A phenylalanine on a strand of the target, a DUF3617 family protein from Sphingomonadales, offers its aromatic ring to a nanobody. Computation, not experiment, supplies every structure here and every verdict on whether a change helps, hurts or leaves binding alone.

Target: MKFSHITLAGICALSAASGAYAIAQGGDLSLLESVERGMWHLRAVGGGPSGAPVNQICVNDPAKLVQIQHGAAACEHYVVRSSATAVTVSYSCKGQGQGLTTIRKESPRLIHIQSQGIRNNAPFSFSVEGRRMSAC

Starting nanobody: DVQLQESGGGLVQAGGSLRLSCAASGSVNSFNYMGWWRQAPGKEREFVARISRGGSTKLADSVKGRFTISIDSAENTLALQMNRLKPEDTAVYYCFAQWVIDYWGQGTQVTVSS

Co-folded model of the target and the binder:
């Protein structure tokens, strides 16, 4: 007559939280849908040199404002952050460079664009206020 | 609007020199970089030289050792010194500046006779 020792192995069930491979998907570009098409004047902000130029651009597709430096090129966009008033986009143009652009919308006719990156193996940066003035 | 105006083009014999200048309506120090491109008849526009805001330069291999790019902040101009010119350097030379977008001048003709 011998008592069997049942060793209670406490299995700590570590619930391995399945490591979800987080593919960070930012918001979308819907903020830019309300930005008006037309002729926009761009002015340097934030301490541009004396006599900083005023540009005008014809905006036909507001989504392309994230990649002004690369124009109509086919670039991949990744929305890093979006809100009711701002969007930040990381974009890459195969073999032609990449950038990071933040657009803040104050109204359909008034925006701020900050962008920096690489084009033609050279760094660029700018910060501008854009105002829609007229049709193109 | 940003405006660029080239000057200093002309006719020169092979082995000679020319100096191109480009006046800008905005400060030459406000651009990310400025530069020169050229286009020979029947050919695509090709890169010649650029200078960044920090003074870093790049030249095309075909012009290294012969051409020098510079900015004159006091005169608010971009310059291209072209030495030991060859007939192959014959082209329209365009000033450009990079900031929000690319800005181009009207071009100035350089003709190098043999």
């Amino acid at each position: 007559m011998k008592f069997s020792h049942i060793t209670l192995a406490g299995i700590c069930a570590l619930s391995a939280a399945s490591g979800a491979y987080a593919i960070a998907q930012g918001g979308d570009l819907s903020l830019l849908e309300s930005v008006e098409r037309g002729m926009w004047h761009l002015r340097a902000v934030g301490g541009g040199p004396s006599g900083a130029p005023v540009n005008q651009i014809c905006v036909n597709d507001p989504a392309k404002l994230v990649q002004i430096q690369h124009g109509a090129a086919a670039c991949e966009h990744y929305v890093v952050r979006s809100s009711a008033t701002a969007v930040t986009v990381s974009y890459s143009c195969k073999g032609q460079g990449q950038g990071l652009t933040t657009i803040r919308k104050e109204s359909p006719r008034l925006i701020h664009i900050q962008s920096q990156g690489i084009r033609n193996n050279a760094p660029f940066s700018f910060s501008v206020e854009g105002r829609r003035m007229s049709a193109c | 609007d940003v405006q660029l105006q080239e000057s200093g083009g002309g006719l020169v014999q092979a082995g000679g020199s020319l100096r191109l200048s480009c006046a800008a309506s905005g400060s030459v120090n406000s651009f990310n970089y400025m530069g020169w491109w050229r286009q020979a008849p029947g050919k695509e526009r090709e890169f010649v030289a650029r200078i960044s805001r920090g003074g870093s330069t790049k030249l095309a291999d075909s012009v290294k050792g012969r051409f020098t790019i510079s900015i004159d902040s006091a005169e608010n101009t971009l310059a291209l010194q072209m030495n030991r010119l060859k007939p192959e350097d014959t082209a329209v030379y365009y000033c450009f500046a990079q900031w929000v977008i690319d800005y181009w001048g009207q071009g100035t003709q350089v003709t190098v006779s043999s």

Numbering is sequential along each chain. That phenylalanine is target F126, and binder W99 and V100, in the CDR3 loop, rest against it while their backbones hydrogen-bond to target Q69. Every change is made to the binder, and each mutant is built from and compared with the reference, the best design so far.

## Mutant 1

Q: What does V100→I + D102→L do in CDR3?

A: It is predicted to weaken binding sharply. Binder V100 lies against target I68 and F126, and binder D102 forms a salt bridge with target R119. The mutant cannot be placed reliably. Leucine cannot pair with arginine's charge, a plausible cost, but the larger isoleucine may also contribute.

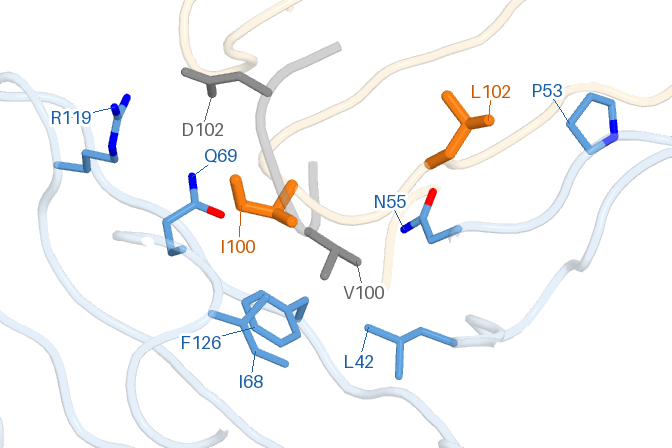
V100→I + D102→L, with old side chains gray, new ones orange, and target residues including I68, R119 and F126 blue. The close-ups each come from a single predicted structure, whose polar contacts are dashed; only those that persist from model to model count as bonds in the text.

## Mutant 2

Q: How does Y33→R + V100→I fare?

A: This is a far poorer predicted binder, with no dependable docked structure. In the reference, binder Y33 touches target A122. A charge beside that small nonpolar residue may be unwelcome, though its effect cannot be separated from the added bulk at binder position 100.

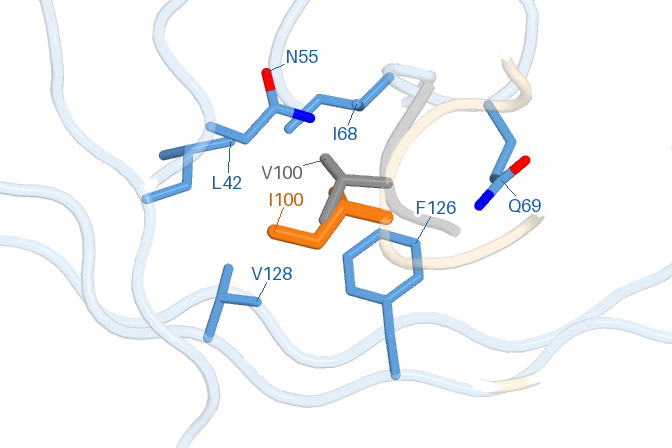
V100→I beside target L42, I68 and F126.

## Mutant 3

Q: What follows from G26→N + Q98→N?

A: The pair is predicted to strengthen binding, and this mutant becomes the reference. Binder G26 only grazes target G51, whereas N26 hydrogen-bonds to that residue's backbone and leans on target P53. The shorter amide of binder N98 keeps the hydrogen bond to target Q69. Elsewhere, binder R50 gains contact with target A122 and a hydrogen bond to the target N121 backbone. Either change could be responsible.

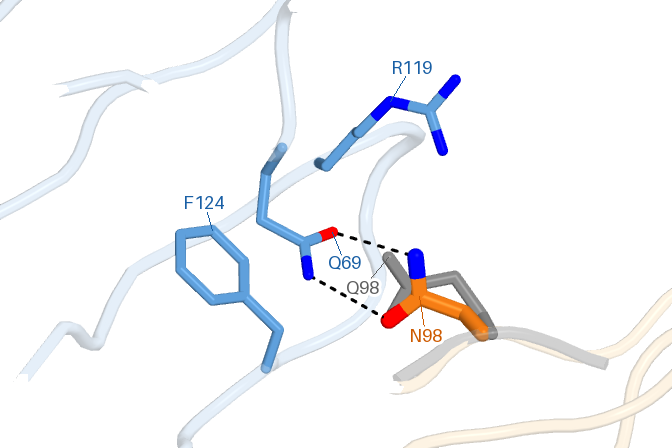
Q98→N with target Q69, R119 and F124.

## Mutant 4

Q: What happens with N98→D + Y103→L?

A: Predicted binding weakens greatly, and the binder's placement becomes uncertain. Binder N98 and Y103 hydrogen-bond to target Q69 and N55, respectively. Aspartate swaps a hydrogen-bond donor for a charge, and leucine has no polar side chain, so both links may suffer.

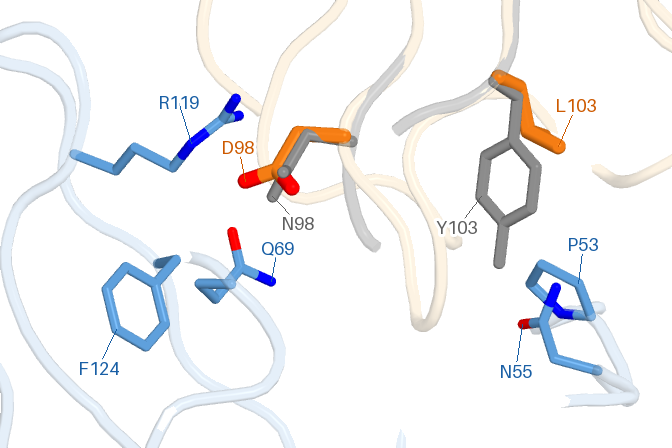
N98→D + Y103→L overlaid on the reference pose, near target N55 and Q69.

## Mutant 5

Q: How does N32→D + V100→I compare with the reference?

A: It is a much poorer predicted binder and has no convincing fit. Binder N32 contacts target F124 and hydrogen-bonds to the target S125 backbone, a setting that may prefer a neutral amide. V100→I has now accompanied repeated losses, making it suspect, though it never appears alone.

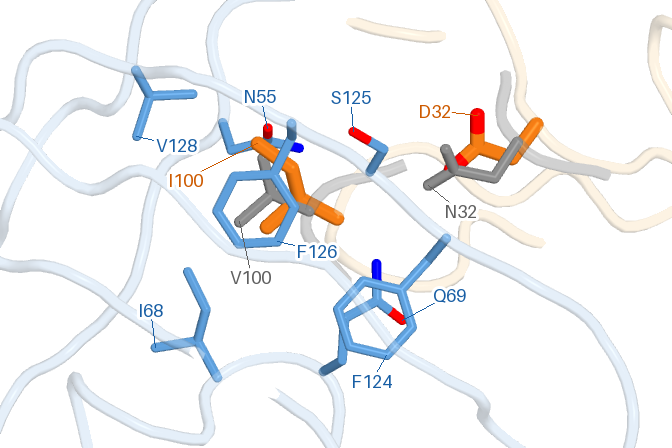
N32→D + V100→I among target I68, F124, S125 and F126.

## Mutant 6

Q: What is the effect of W99→F + D102→N?

A: These changes are predicted to diminish binding severely. Binder W99 spans target P49, A52, P53 and F126, while binder D102 pairs with target R119. No trustworthy complex emerges, but a smaller ring probably covers less surface, and neutral asparagine cannot form the salt bridge.

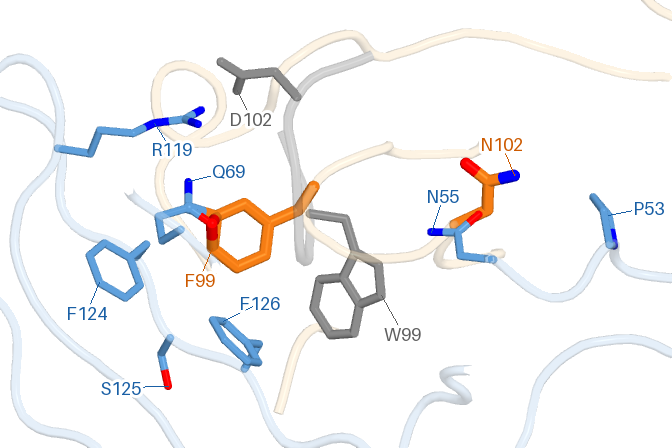
W99→F + D102→N with target P53, R119 and F126.

## Mutant 7

Q: Where does S52→Y + D102→E lead?

A: To a better predicted binder, which takes over as the reference. Binder S52 scarcely reaches target A122 and P123, while the tyrosine ring lies against both. Binder E102 keeps the salt bridge to target R119, and its longer chain adds packing there. Binder R50 loses its hydrogen bond to target N121, but the extra packing may outweigh that.

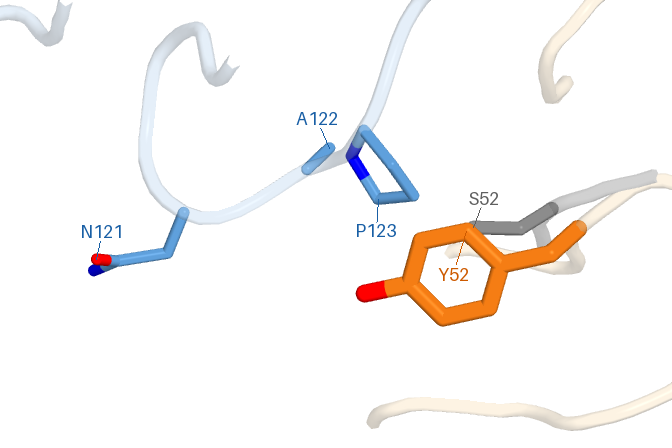
S52→Y beside target N121, A122 and P123.

## Mutant 8

Q: What comes of S27→L + N98→G?

A: Binding is predicted to weaken drastically, with no clear docking position. Binder S27 merely brushes target S50 and G51, whereas binder N98 hydrogen-bonds to target Q69. Glycine removes that side chain and may loosen CDR3, although leucine could share the blame.

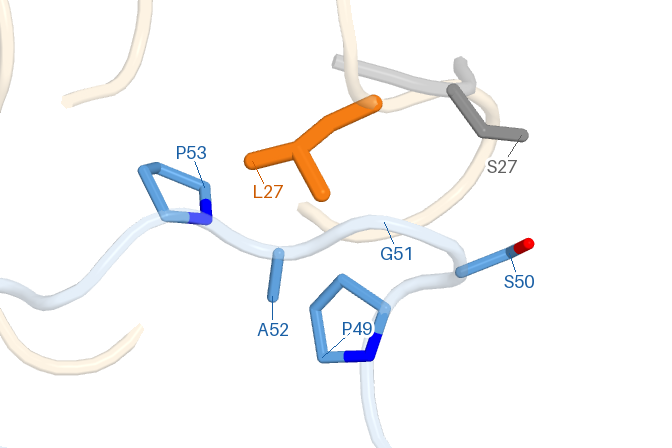
S27→L near the target loop from P49 to P53.

## Mutant 9

Q: How does the design respond to Y33→M + Y103→S?

A: It becomes a far poorer predicted binder. Binder M33 still touches target A122, but S103 loses the tyrosine's contact with target P53 and hydrogen bond to target N55, probably because serine is too short. Binder N32 also leaves target F124. New CDR3 contacts with target A44 and N55 apparently do not compensate.

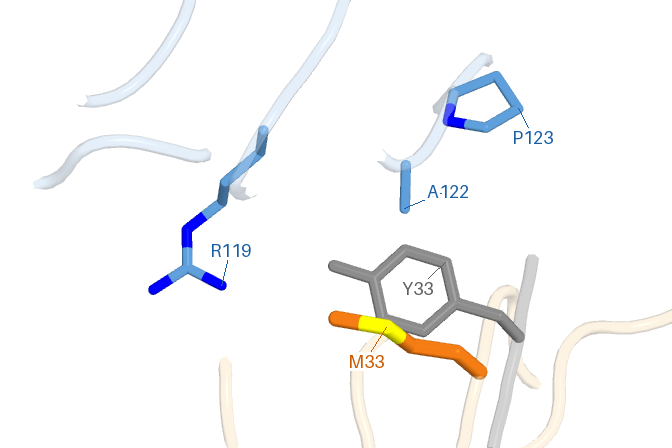
Y33→M with target R119, A122 and P123.

## Mutant 10

Q: What about N26→L + Y52→H?

A: This pair is predicted to diminish binding. Binder L26 stays against target P53, but its side chain cannot hydrogen-bond to target G51. The smaller binder H52 only skims target A122 and P123. Other CDR1 packing is lost, and binder W99 trades target F126 for A44 and V128.

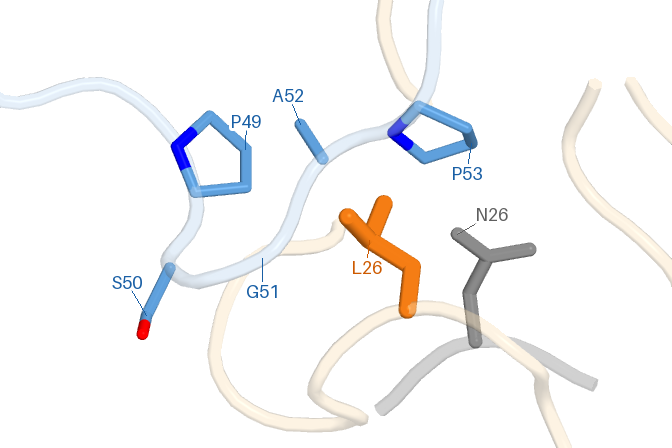
N26→L beside target G51 and P53.

## Mutant 11

Q: What does N29→L + Y103→Q do?

A: It is predicted to boost binding, and both changes join the reference. Binder N29 hardly meets target P49, and L29 makes no lasting contact. Binder Q103 gives up packing against target P53 but keeps the hydrogen bond to target N55. These local contacts do not explain the gain, which may come from binder D1, now hydrogen-bonded to target V54, N55 and Q56.

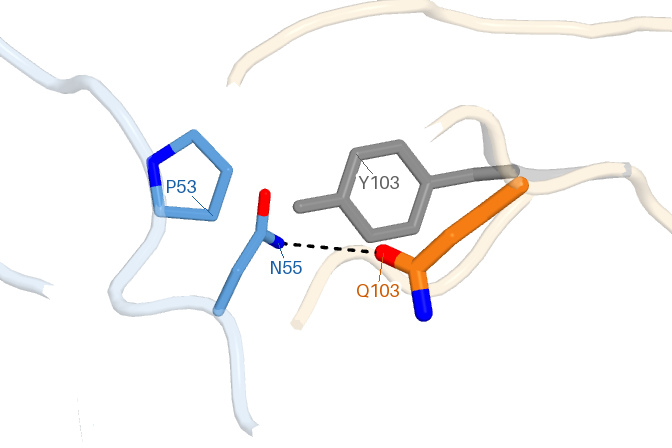
Y103→Q with target P53 and N55.

## Mutant 12

Q: How does V100→L + I101→H turn out?

A: The result is a much poorer predicted binder that cannot be positioned with confidence. In the reference, binder V100 nestles among target L42, N55, I68 and F126, and the backbones of binder V100 and I101 hydrogen-bond to target N55. Differently shaped side chains may push that backbone out of line.

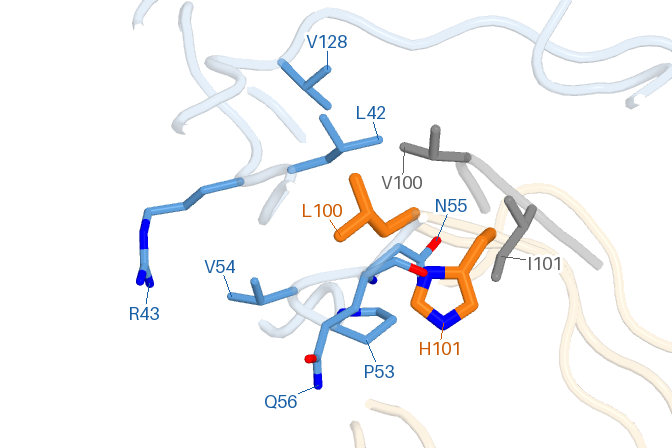
V100→L + I101→H overlaid on the reference pose, near target L42, N55 and V128.

## Mutant 13

Q: And V100→P + I101→F, at the same positions?

A: They are predicted to weaken binding greatly, leaving no reliable structure. Proline lacks the backbone NH of binder V100, which may disrupt bonding to target N55 or Q69. Phenylalanine may also crowd the spot where binder I101 meets target N55.

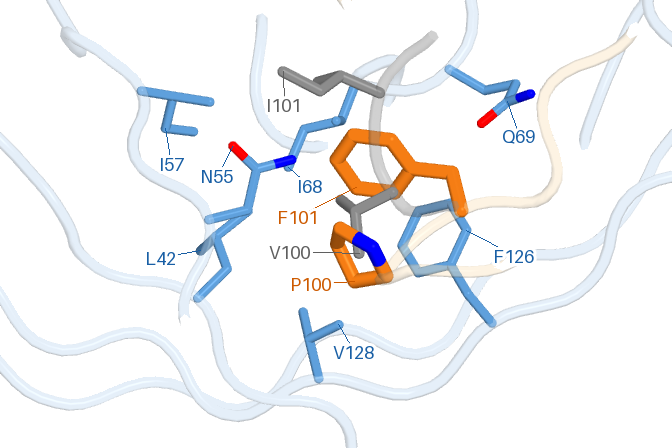
V100→P + I101→F among target N55, I68, Q69 and F126.

## Mutant 14

Q: What results from N98→Y + V100→N?

A: Predicted binding diminishes steeply, and the new contacts are uncertain. Tyrosine may be too large where binder N98 bonds to target Q69, while asparagine at binder position 100 would bring a polar group to the greasy target residues L42, I68 and F126.

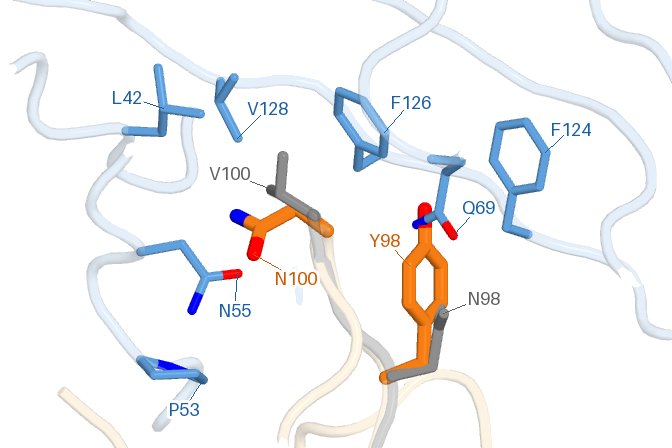
N98→Y + V100→N overlaid on the reference pose, near target L42, Q69 and F126.

## Mutant 15

Q: How does R50→K + W99→F fare?

A: It is a far poorer predicted binder, without a credible placement. Binder R50 touches target A122, and binder W99 covers target A44, P49, A52, P53 and F126. As in mutant 6, phenylalanine may be too small for that surface, though neither mutant isolates it.

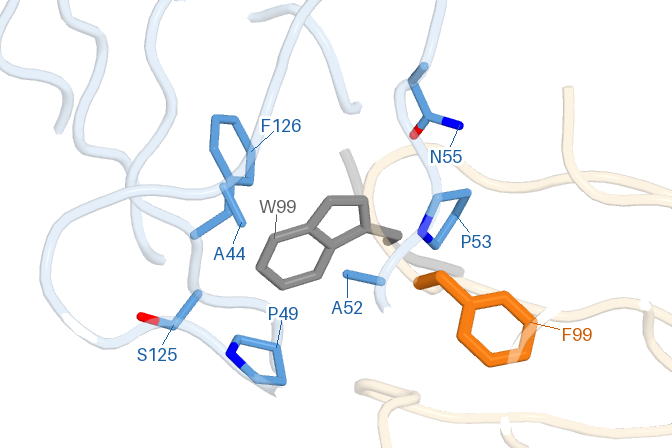
W99→F overlaid on the reference pose, near target A44, P53 and F126.

## Mutant 16

Q: What happens with N32→H + E102→N?

A: The changes are predicted to diminish binding heavily, and the complex is left unresolved. Asparagine removes the charge that pairs binder E102 with target R119, and histidine may not reproduce the fit of binder N32 against target F124 and S125.

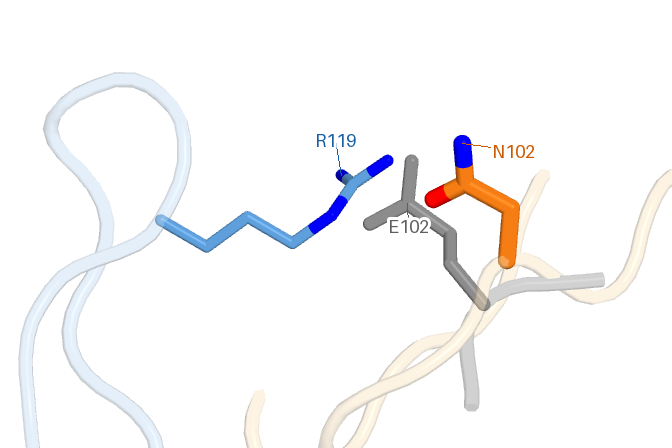
E102→N overlaid on the reference pose, beside target R119.

## What the target wants

Mutant 11 is the best design overall and a far better predicted binder than the start. It carries G26→N + N29→L + S52→Y + Q98→N + D102→E + Y103→Q.

Final nanobody: DVQLQESGGGLVQAGGSLRLSCAASNSVLSFNYMGWWRQAPGKEREFVARIYRGGSTKLADSVKGRFTISIDSAENTLALQMNRLKPEDTAVYYCFANWVIEQWGQGTQVTVSS

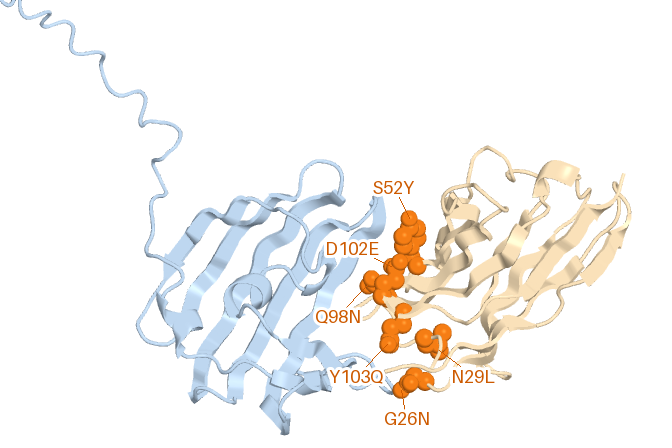
The final complex, target pale blue and binder pale orange, with side chains that differ from the start as orange spheres.

Because changes come in pairs, preferences at single positions are inferences. The predictions favor a hydrophobic CDR3 center around target F126: a broad tryptophan at binder position 99, a compact valine at 100 and isoleucine at 101, with this stretch of backbone bonded to target N55 and Q69.

Around it, they favor a small amide at binder 98 for target Q69, an acid at 102 for target R119, and a long polar side chain at 103 for target N55. At the rim, they favor asparagines at binder 26 and 32 for the target backbone, tyrosine at 52 against target A122 and P123, and binder D1 alongside target V54 to Q56.

The predictions argue against shrinking binder W99, enlarging V100 or making it polar, removing the charge at 102, and giving up the hydrogen-bonding side chains around the center.